Reworking a nanobody against a four-helix bundle protein

The target is a four-helix bundle protein from Niastella vici, and the sequence used may be one domain of it: MSINTFLDLEVYQLAHKFAMKIFEITHRFPPEEKYSLTDQIRRSSRSIAVNTAEGWGKRLYVGNFKRHLVDGMGSLEESKSWLLFAKDCNYIAIDIYNQLFAEAEVLGSKLRRLYDNWKDFNT

The binder is a nanobody, a single antibody domain of 120 residues, and its starting sequence was: QVQLQESGGGLVQAGGSLRLSCAASGSVTSSTFMGWYRQAPGKQRELLASILGDRPFSYADSVKDRFTISRDNAKNTVYLQINSLKPEDTAVYYCNSNGFARGGRLEDYWGQGTQVTVSS

A model of the two together, with the target as the first chain:
């Protein structure tokens, strides 16, 4: 398996999938959240994938790639916080929240692994 | 108000397959989650698969290669195809619906459950 574009990165694929799930579930959120919780969680969840892609574009400079991966990790944690609010506001059932949170944890683990391993790929 | 009725359970040998059905009546919309859960004796209920509208939304890791959720909107029915069954899949299988009622409150509805027993 070769990695030629950011689309080939497992982290990108998982992050994009996560953001699409957030897009789908937030469609049912109350209209009063449109410019608040809904807007914020869509922005933060999409930012995970976008930072991975931007970092890939800068990957010849290891420090730049890793800075974007850290920004992606930050956006992931922000998204988890917005998910907690969505659960506590009763916009999503607890079992759906638990599944999304578990998916976010897996994504975080993959982000950290990519961050830790990038040196080997660039030696 | 939503009423859910599961069917399609039964006794099956290991390696076999079943198709569980959940017939829904009442206010099920394209924004309503439908889910399949199971509960084995002495264990906590676990979410296996969910569908939002007519698109599968999630699968538990333990079943994602063997179970498939789908929906027939014309019949207002959600299915769970359960393949390559193992004795550890023995449980009562429940259908769940959640959606927003009038006034914006999230409401949960549950079926009575259908028994799946997998013999070795």

Residues are numbered sequentially along each chain. The structures and outcomes described here were all computed; none was measured in a laboratory.

The site on the target combines helix residues K21, E24, I25, R28, D95, I96, Q99, L100 and E103 with a loop, N90 to A93. It is a mixed surface, with greasy patches at I25, I96, L100 and I92 set among charged and polar groups.

In the starting model, the binder's F33, in the first binding loop (CDR1), lay against the target's I25, R28 and I96. In CDR2, F57 packed against K21, I25 and L100 while its backbone hydrogen-bonded to K21; L52 touched E24, and S58 hydrogen-bonded to Q99. In CDR3, N98 hydrogen-bonded to R28, F100 covered R28 and Y91, and L106 sat on I92 and A93. Two framework residues also took part: Y37 hydrogen-bonded to D95, and L47 rested on D95 and Q99.

The first variant carried one substitution, F to Y at position 57 of the binder. Its predicted affinity was much lower, so the starting design was kept. F57 had been packed against the target's K21, I25 and L100, and the variant could not be placed with confidence, so its new contacts cannot be read. Tyrosine is phenylalanine plus a hydroxyl group, and that polar addition may sit poorly beside I25 and L100.

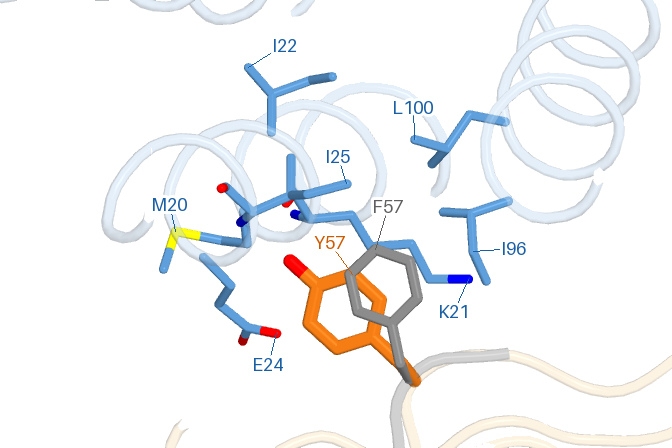
F to Y at position 57, laid onto the earlier design's pose, with the old side chain in gray, the new one in orange and target residues including K21, I25 and L100 in blue. Only one of the repeated predictions is pictured each time, with dashes for its possible hydrogen bonds; the discussion ignores those that don't recur across predictions.

The next variant changed the neighboring CDR2 residue, S to Y at position 58. It ranked far worse, and the starting design stayed in place. The small S58 had hydrogen-bonded to the target's Q99; with tyrosine there, the model gave no reliable placement. A likely reason is size, since a large ring had to go where a very small side chain had been.

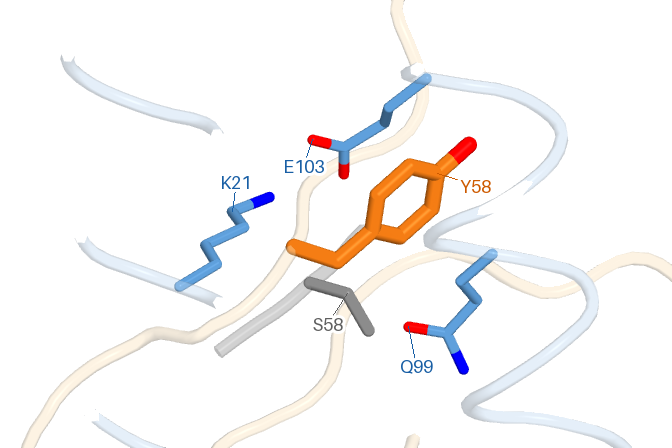
S to Y at position 58, with the target's K21, Q99 and E103.

In CDR3, the substitution was L to I at position 106. Predicted affinity again fell sharply, and the change was dropped. L106 had packed on the target's I92 and A93, but the variant's own pose was too uncertain to interpret. Leucine and isoleucine are equally greasy and equal in size, so the difference may lie in where the side chain branches.

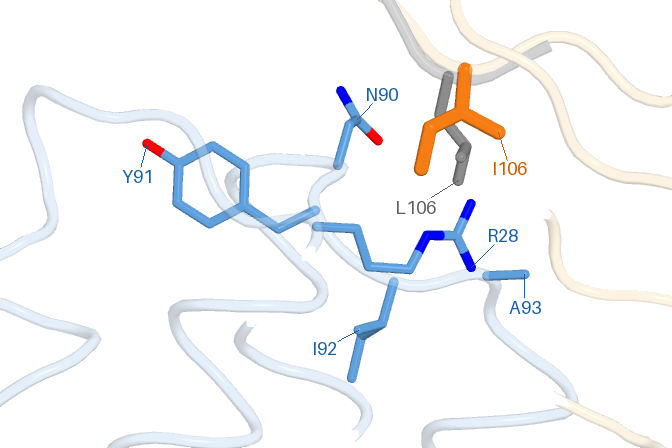
L to I at position 106, with the target's N90, Y91, I92 and A93.

A single CDR1 substitution followed, F to I at position 33. This variant ranked better and became the best design so far. I33 touched the same three target residues as F33 had: I25, R28 and I96. The contacts at this position therefore do not explain the gain. Elsewhere, the binder's R55 formed a salt bridge with the target's E24, and S58 now packed on Q99 as well as hydrogen-bonding to it; these additions may account for some of the improvement.

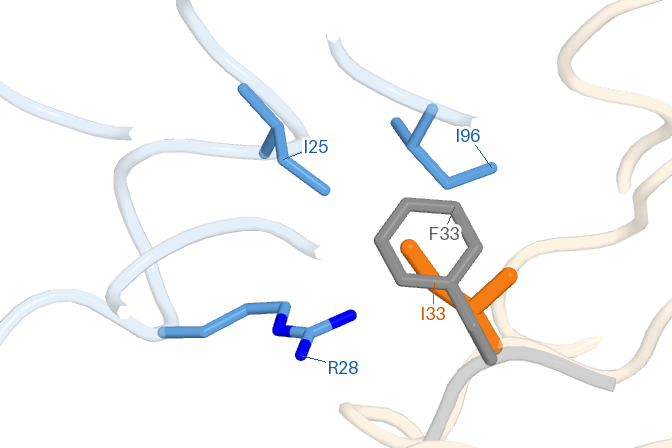
F to I at position 33, with the target's I25, R28 and I96.

With I33 retained, two lysines were introduced together, F to K at position 57 and L to K at position 106. The predicted affinity of the pair was far lower, and neither was kept. F57 had covered the target's K21, I25 and L100, and L106 had packed on N90 and I92. No trustworthy pose emerged for the double variant. One plausible problem is charge, because K57 would bring a second positive group toward K21, but the two substitutions were not tested apart.

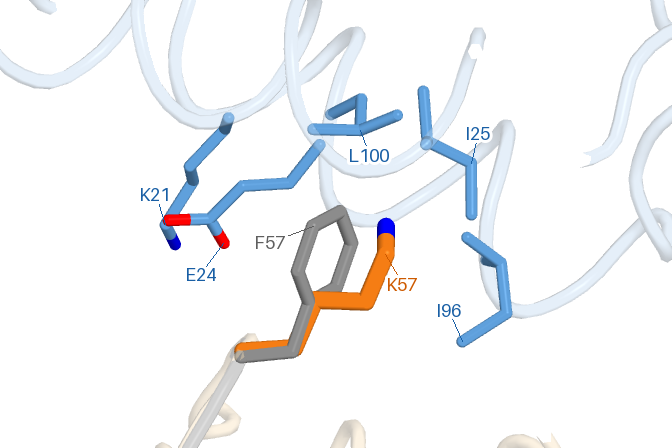
F to K at position 57, laid onto the earlier design's pose, with the target's K21, E24, I25, I96 and L100.

The following variant paired I to M at position 33 with S to T at position 58. It ranked better, and both substitutions were carried forward. M33 kept its packing on the target's I96 but no longer packed on I25 or R28. T58 preserved both the hydrogen bond to Q99 and the packing there, while the backbone of N98 gained a hydrogen bond to R28. Threonine keeps serine's hydroxyl and adds only a methyl group, which may be why it was accepted, though the pair's gain cannot be assigned to either change.

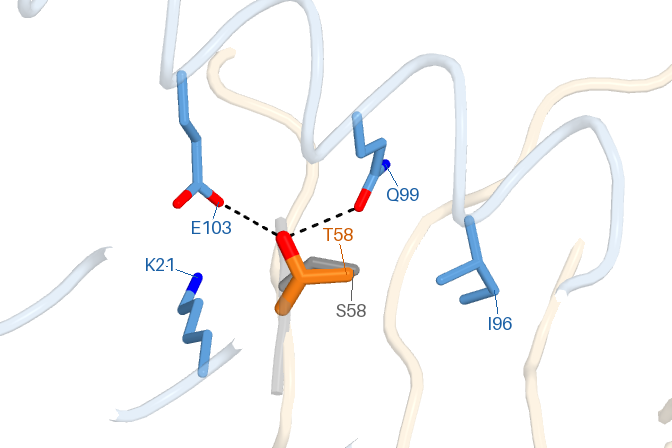
S to T at position 58, with the target's K21, I96, Q99 and E103.

Four substitutions then came at once: S to E at position 31, T to Y at position 32, F to D at position 57 and N to G at position 98. The variant ranked far worse, leaving the best design so far unchanged. S31 and T32 had made only marginal contact with the target's R28. F57 had packed on K21, I25, I96 and L100, and N98 had held R28 through both its side chain and its backbone. The new arrangement could not be modelled confidently. Replacing a large aromatic with a small, charged aspartate probably hurt, but the group does not reveal which change mattered most.

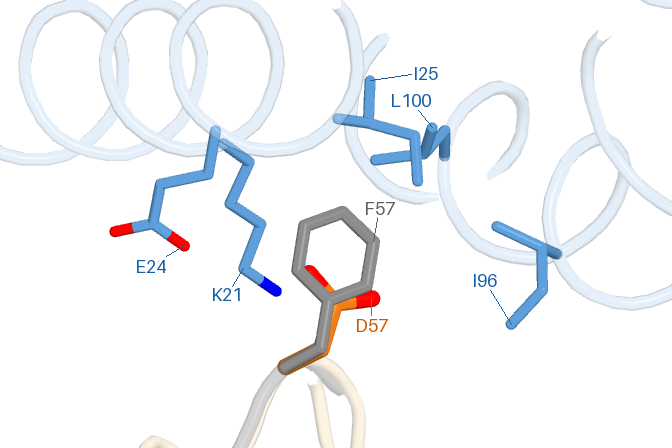
F to D at position 57, laid onto the earlier design's pose, with the target's K21, E24, I25, I96 and L100.

Position 58 was revisited alone, T to H. Predicted affinity was lower, and T58 was retained. H58 still hydrogen-bonded to the target's Q99 and packed on it, so the loss did not come from that contact. Around it, L47 no longer packed on D95 or I96, and F57 no longer reached I96, although L106 gained packing on A93. The bulkier histidine may have disturbed its neighbors.

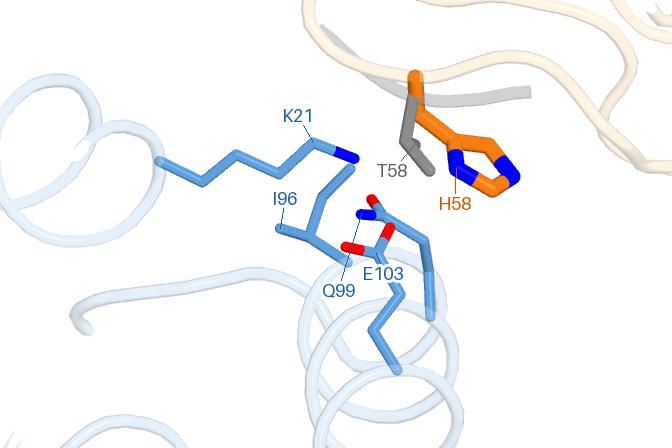
T to H at position 58, with the target's K21, I96, Q99 and E103.

Next came R to F at position 55, in CDR2. Predicted affinity was about the same, so the substitution was not adopted. R55 had no steady contact with the target in the best design so far, whereas F55 packed on K21 and E24. At the same time, L47 lost its packing on I96. The gain and the loss may roughly have cancelled.

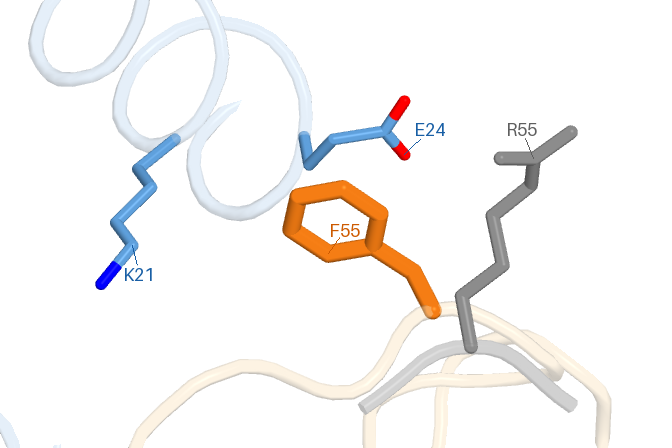
R to F at position 55, with the target's K21 and E24.

The same R to F at position 55 was then combined with T to L at position 58. The pair ranked level with the best design so far and was not carried forward. F55 packed on the target's E24. L58 kept its packing on Q99 but lost the hydrogen bond, as expected for a side chain with no polar group, and L47 again lost I96. The predictions showed no net cost from giving up that bond in this combination.

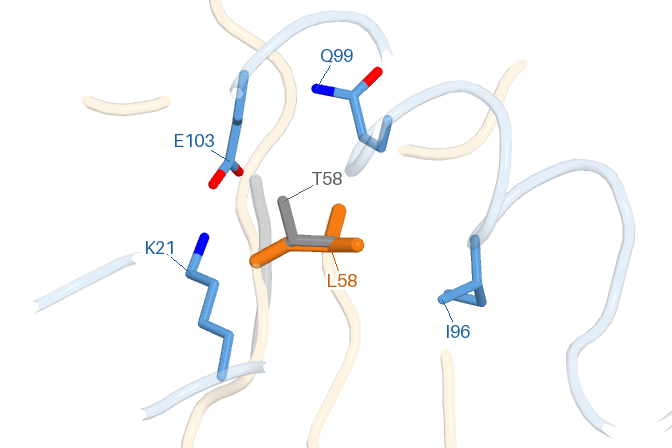
T to L at position 58, with the target's K21, I96, Q99 and E103.

L to I at position 106 was tried once more, now in the improved background. It ranked worse, and L106 stayed. Leucine had packed on the target's N90, Y91 and I92; isoleucine kept Y91 and I92 but lost N90, and nearby F100 lost its packing on Y91. The altered branching may fit this loop less well.

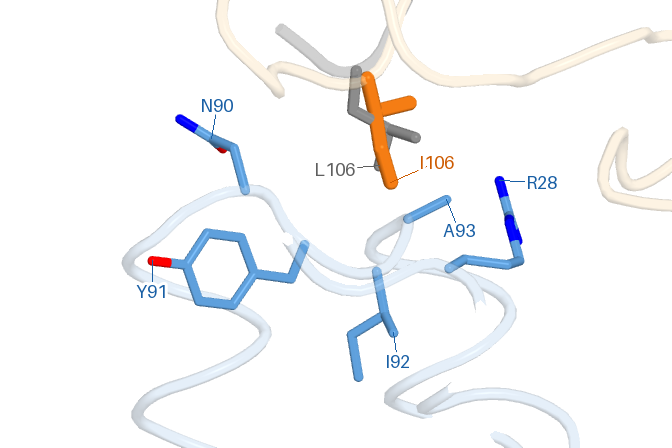
L to I at position 106, with the target's R28, N90, Y91, I92 and A93.

A four-part variant combined M to I at position 33, R to F at position 55, T to L at position 58 and Y to W at position 59. It ranked better, and all four substitutions were carried forward. W59 packed on the target's I96, Q99 and L100, where Y59 had barely reached Q99. F55 packed on E24, I33 moved its packing from I96 to R28, and L58 was left with only slight contact with K21. There were costs: F57 lost its backbone hydrogen bond to K21, and the binder's K64 came near that same positive charge. The broad aromatic surface of tryptophan may have helped. Since F55 and L58 together had made no difference before, the gain appeared only once I33 and W59 joined them, but those two were not separated.

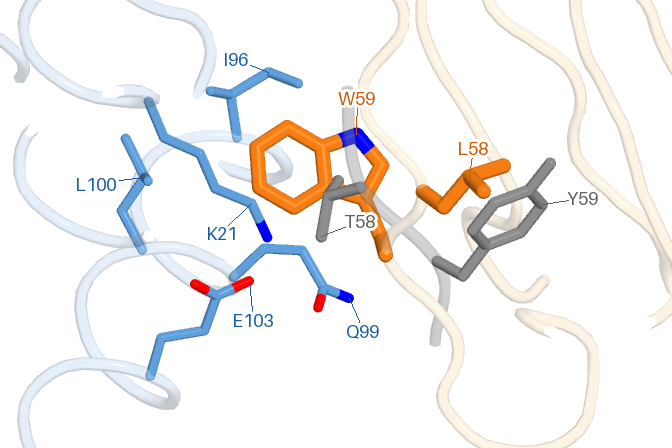
Y to W at position 59 and T to L at position 58, with the target's K21, I96, Q99, L100 and E103.

On this new background, F to H at position 55 was paired with L to V at position 106. Predicted affinity was lower, and neither was kept. H55 lost the packing on the target's E24. V106 still covered N90, I92 and A93, and even added Y91 and a backbone-to-backbone hydrogen bond with N90. Elsewhere, R45 gained a salt bridge with D95, but Y37 lost its hydrogen bond to that residue and S31 its packing on R28. The lost contacts may have outweighed the new ones; the pair does not show which substitution was responsible.

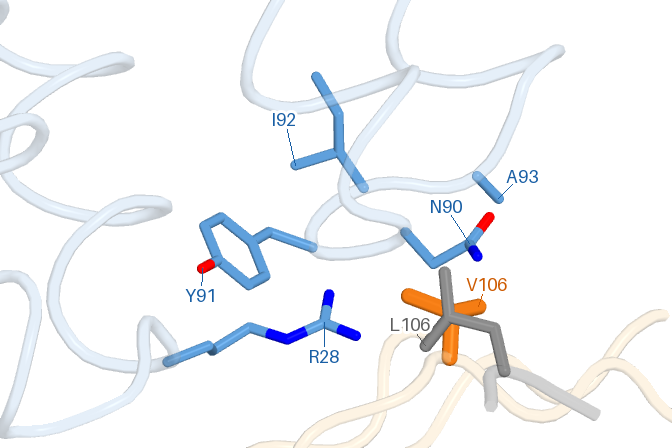
L to V at position 106, with the target's R28, N90, Y91, I92 and A93.

Another CDR2 pair joined S to P at position 50 with F to M at position 57. This variant ranked far worse and was set aside. S50 had barely met the target's I96, while F57 had packed on K21, E24 and I25. The model could not settle the variant's pose. Proline stiffens the backbone, which may have upset the loop, but the loss of the aromatic ring at position 57 is entangled with it.

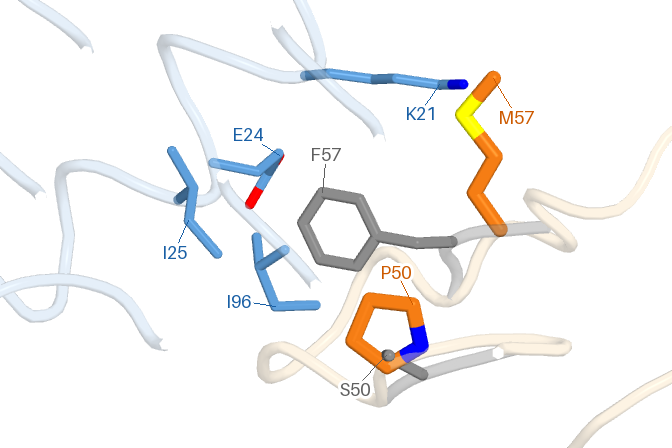
F to M at position 57 and S to P at position 50, laid onto the earlier design's pose, with the target's K21, E24, I25 and I96.

Four more substitutions were made together: I to Q at position 33, S to A at position 50, F to I at position 57 and G to R at position 99. Predicted affinity dropped steeply, and none was retained. I33 had packed on the target's R28, F57 on K21, E24 and I25, and S50 and G99 had made only fleeting contact. No dependable pose was available to show what replaced them. R99 would place a positive charge close to R28, a possible source of repulsion, though blame cannot be divided among the four.

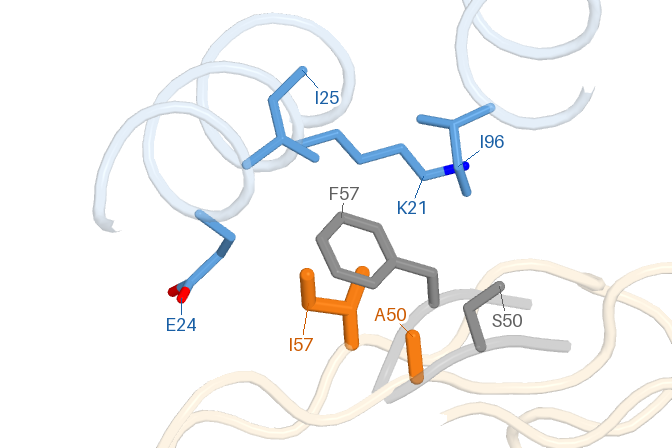
F to I at position 57 and S to A at position 50, with the target's K21, E24, I25 and I96.

The overall best was therefore the design carrying I33, F55, L58 and W59, which ranked far better than the start, with moderate confidence in its modelled interface: QVQLQESGGGLVQAGGSLRLSCAASGSVTSSTIMGWYRQAPGKQRELLASILGDFPFLWADSVKDRFTISRDNAKNTVYLQINSLKPEDTAVYYCNSNGFARGGRLEDYWGQGTQVTVSS

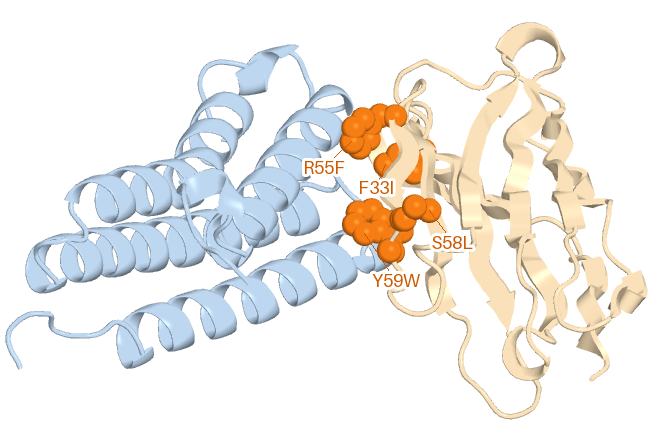
The whole final complex, with the target in pale blue, the binder in pale orange and the side chains that differ from the start shown as orange spheres.

For this target, the predictions favor a binder that covers the greasy patches closely while meeting the polar groups around them. Position 57 carries much of the interface beside K21 and I25, and phenylalanine was never bettered there. Tyrosine failed alone; lysine, aspartate, methionine and isoleucine failed only in company, so the case against each is less certain. Position 106 calls for leucine against the 90 to 93 loop: isoleucine lost twice by itself, and valine lost alongside another change.

Position 33 suits a medium-sized greasy side chain. Isoleucine improved on phenylalanine directly, methionine served in one improved design, and glutamine appeared only in a failed group. At position 58, small serine or threonine can hydrogen-bond to Q99, and leucine was acceptable in combination, but tyrosine and histidine each lost alone. Tryptophan at position 59 is promising for reaching I96, Q99 and L100, though its own share of the gain is unproven. Phenylalanine at position 55 was neutral by itself.

Y37 facing D95, and N98 and F100 facing R28, are sensible to keep, though the evidence is mostly their modelled contacts. What the predictions advise against is bulk at position 58 and a polar or charged replacement for F57; extra positive charge near K21 or R28 is a reasonable further caution, not an isolated finding.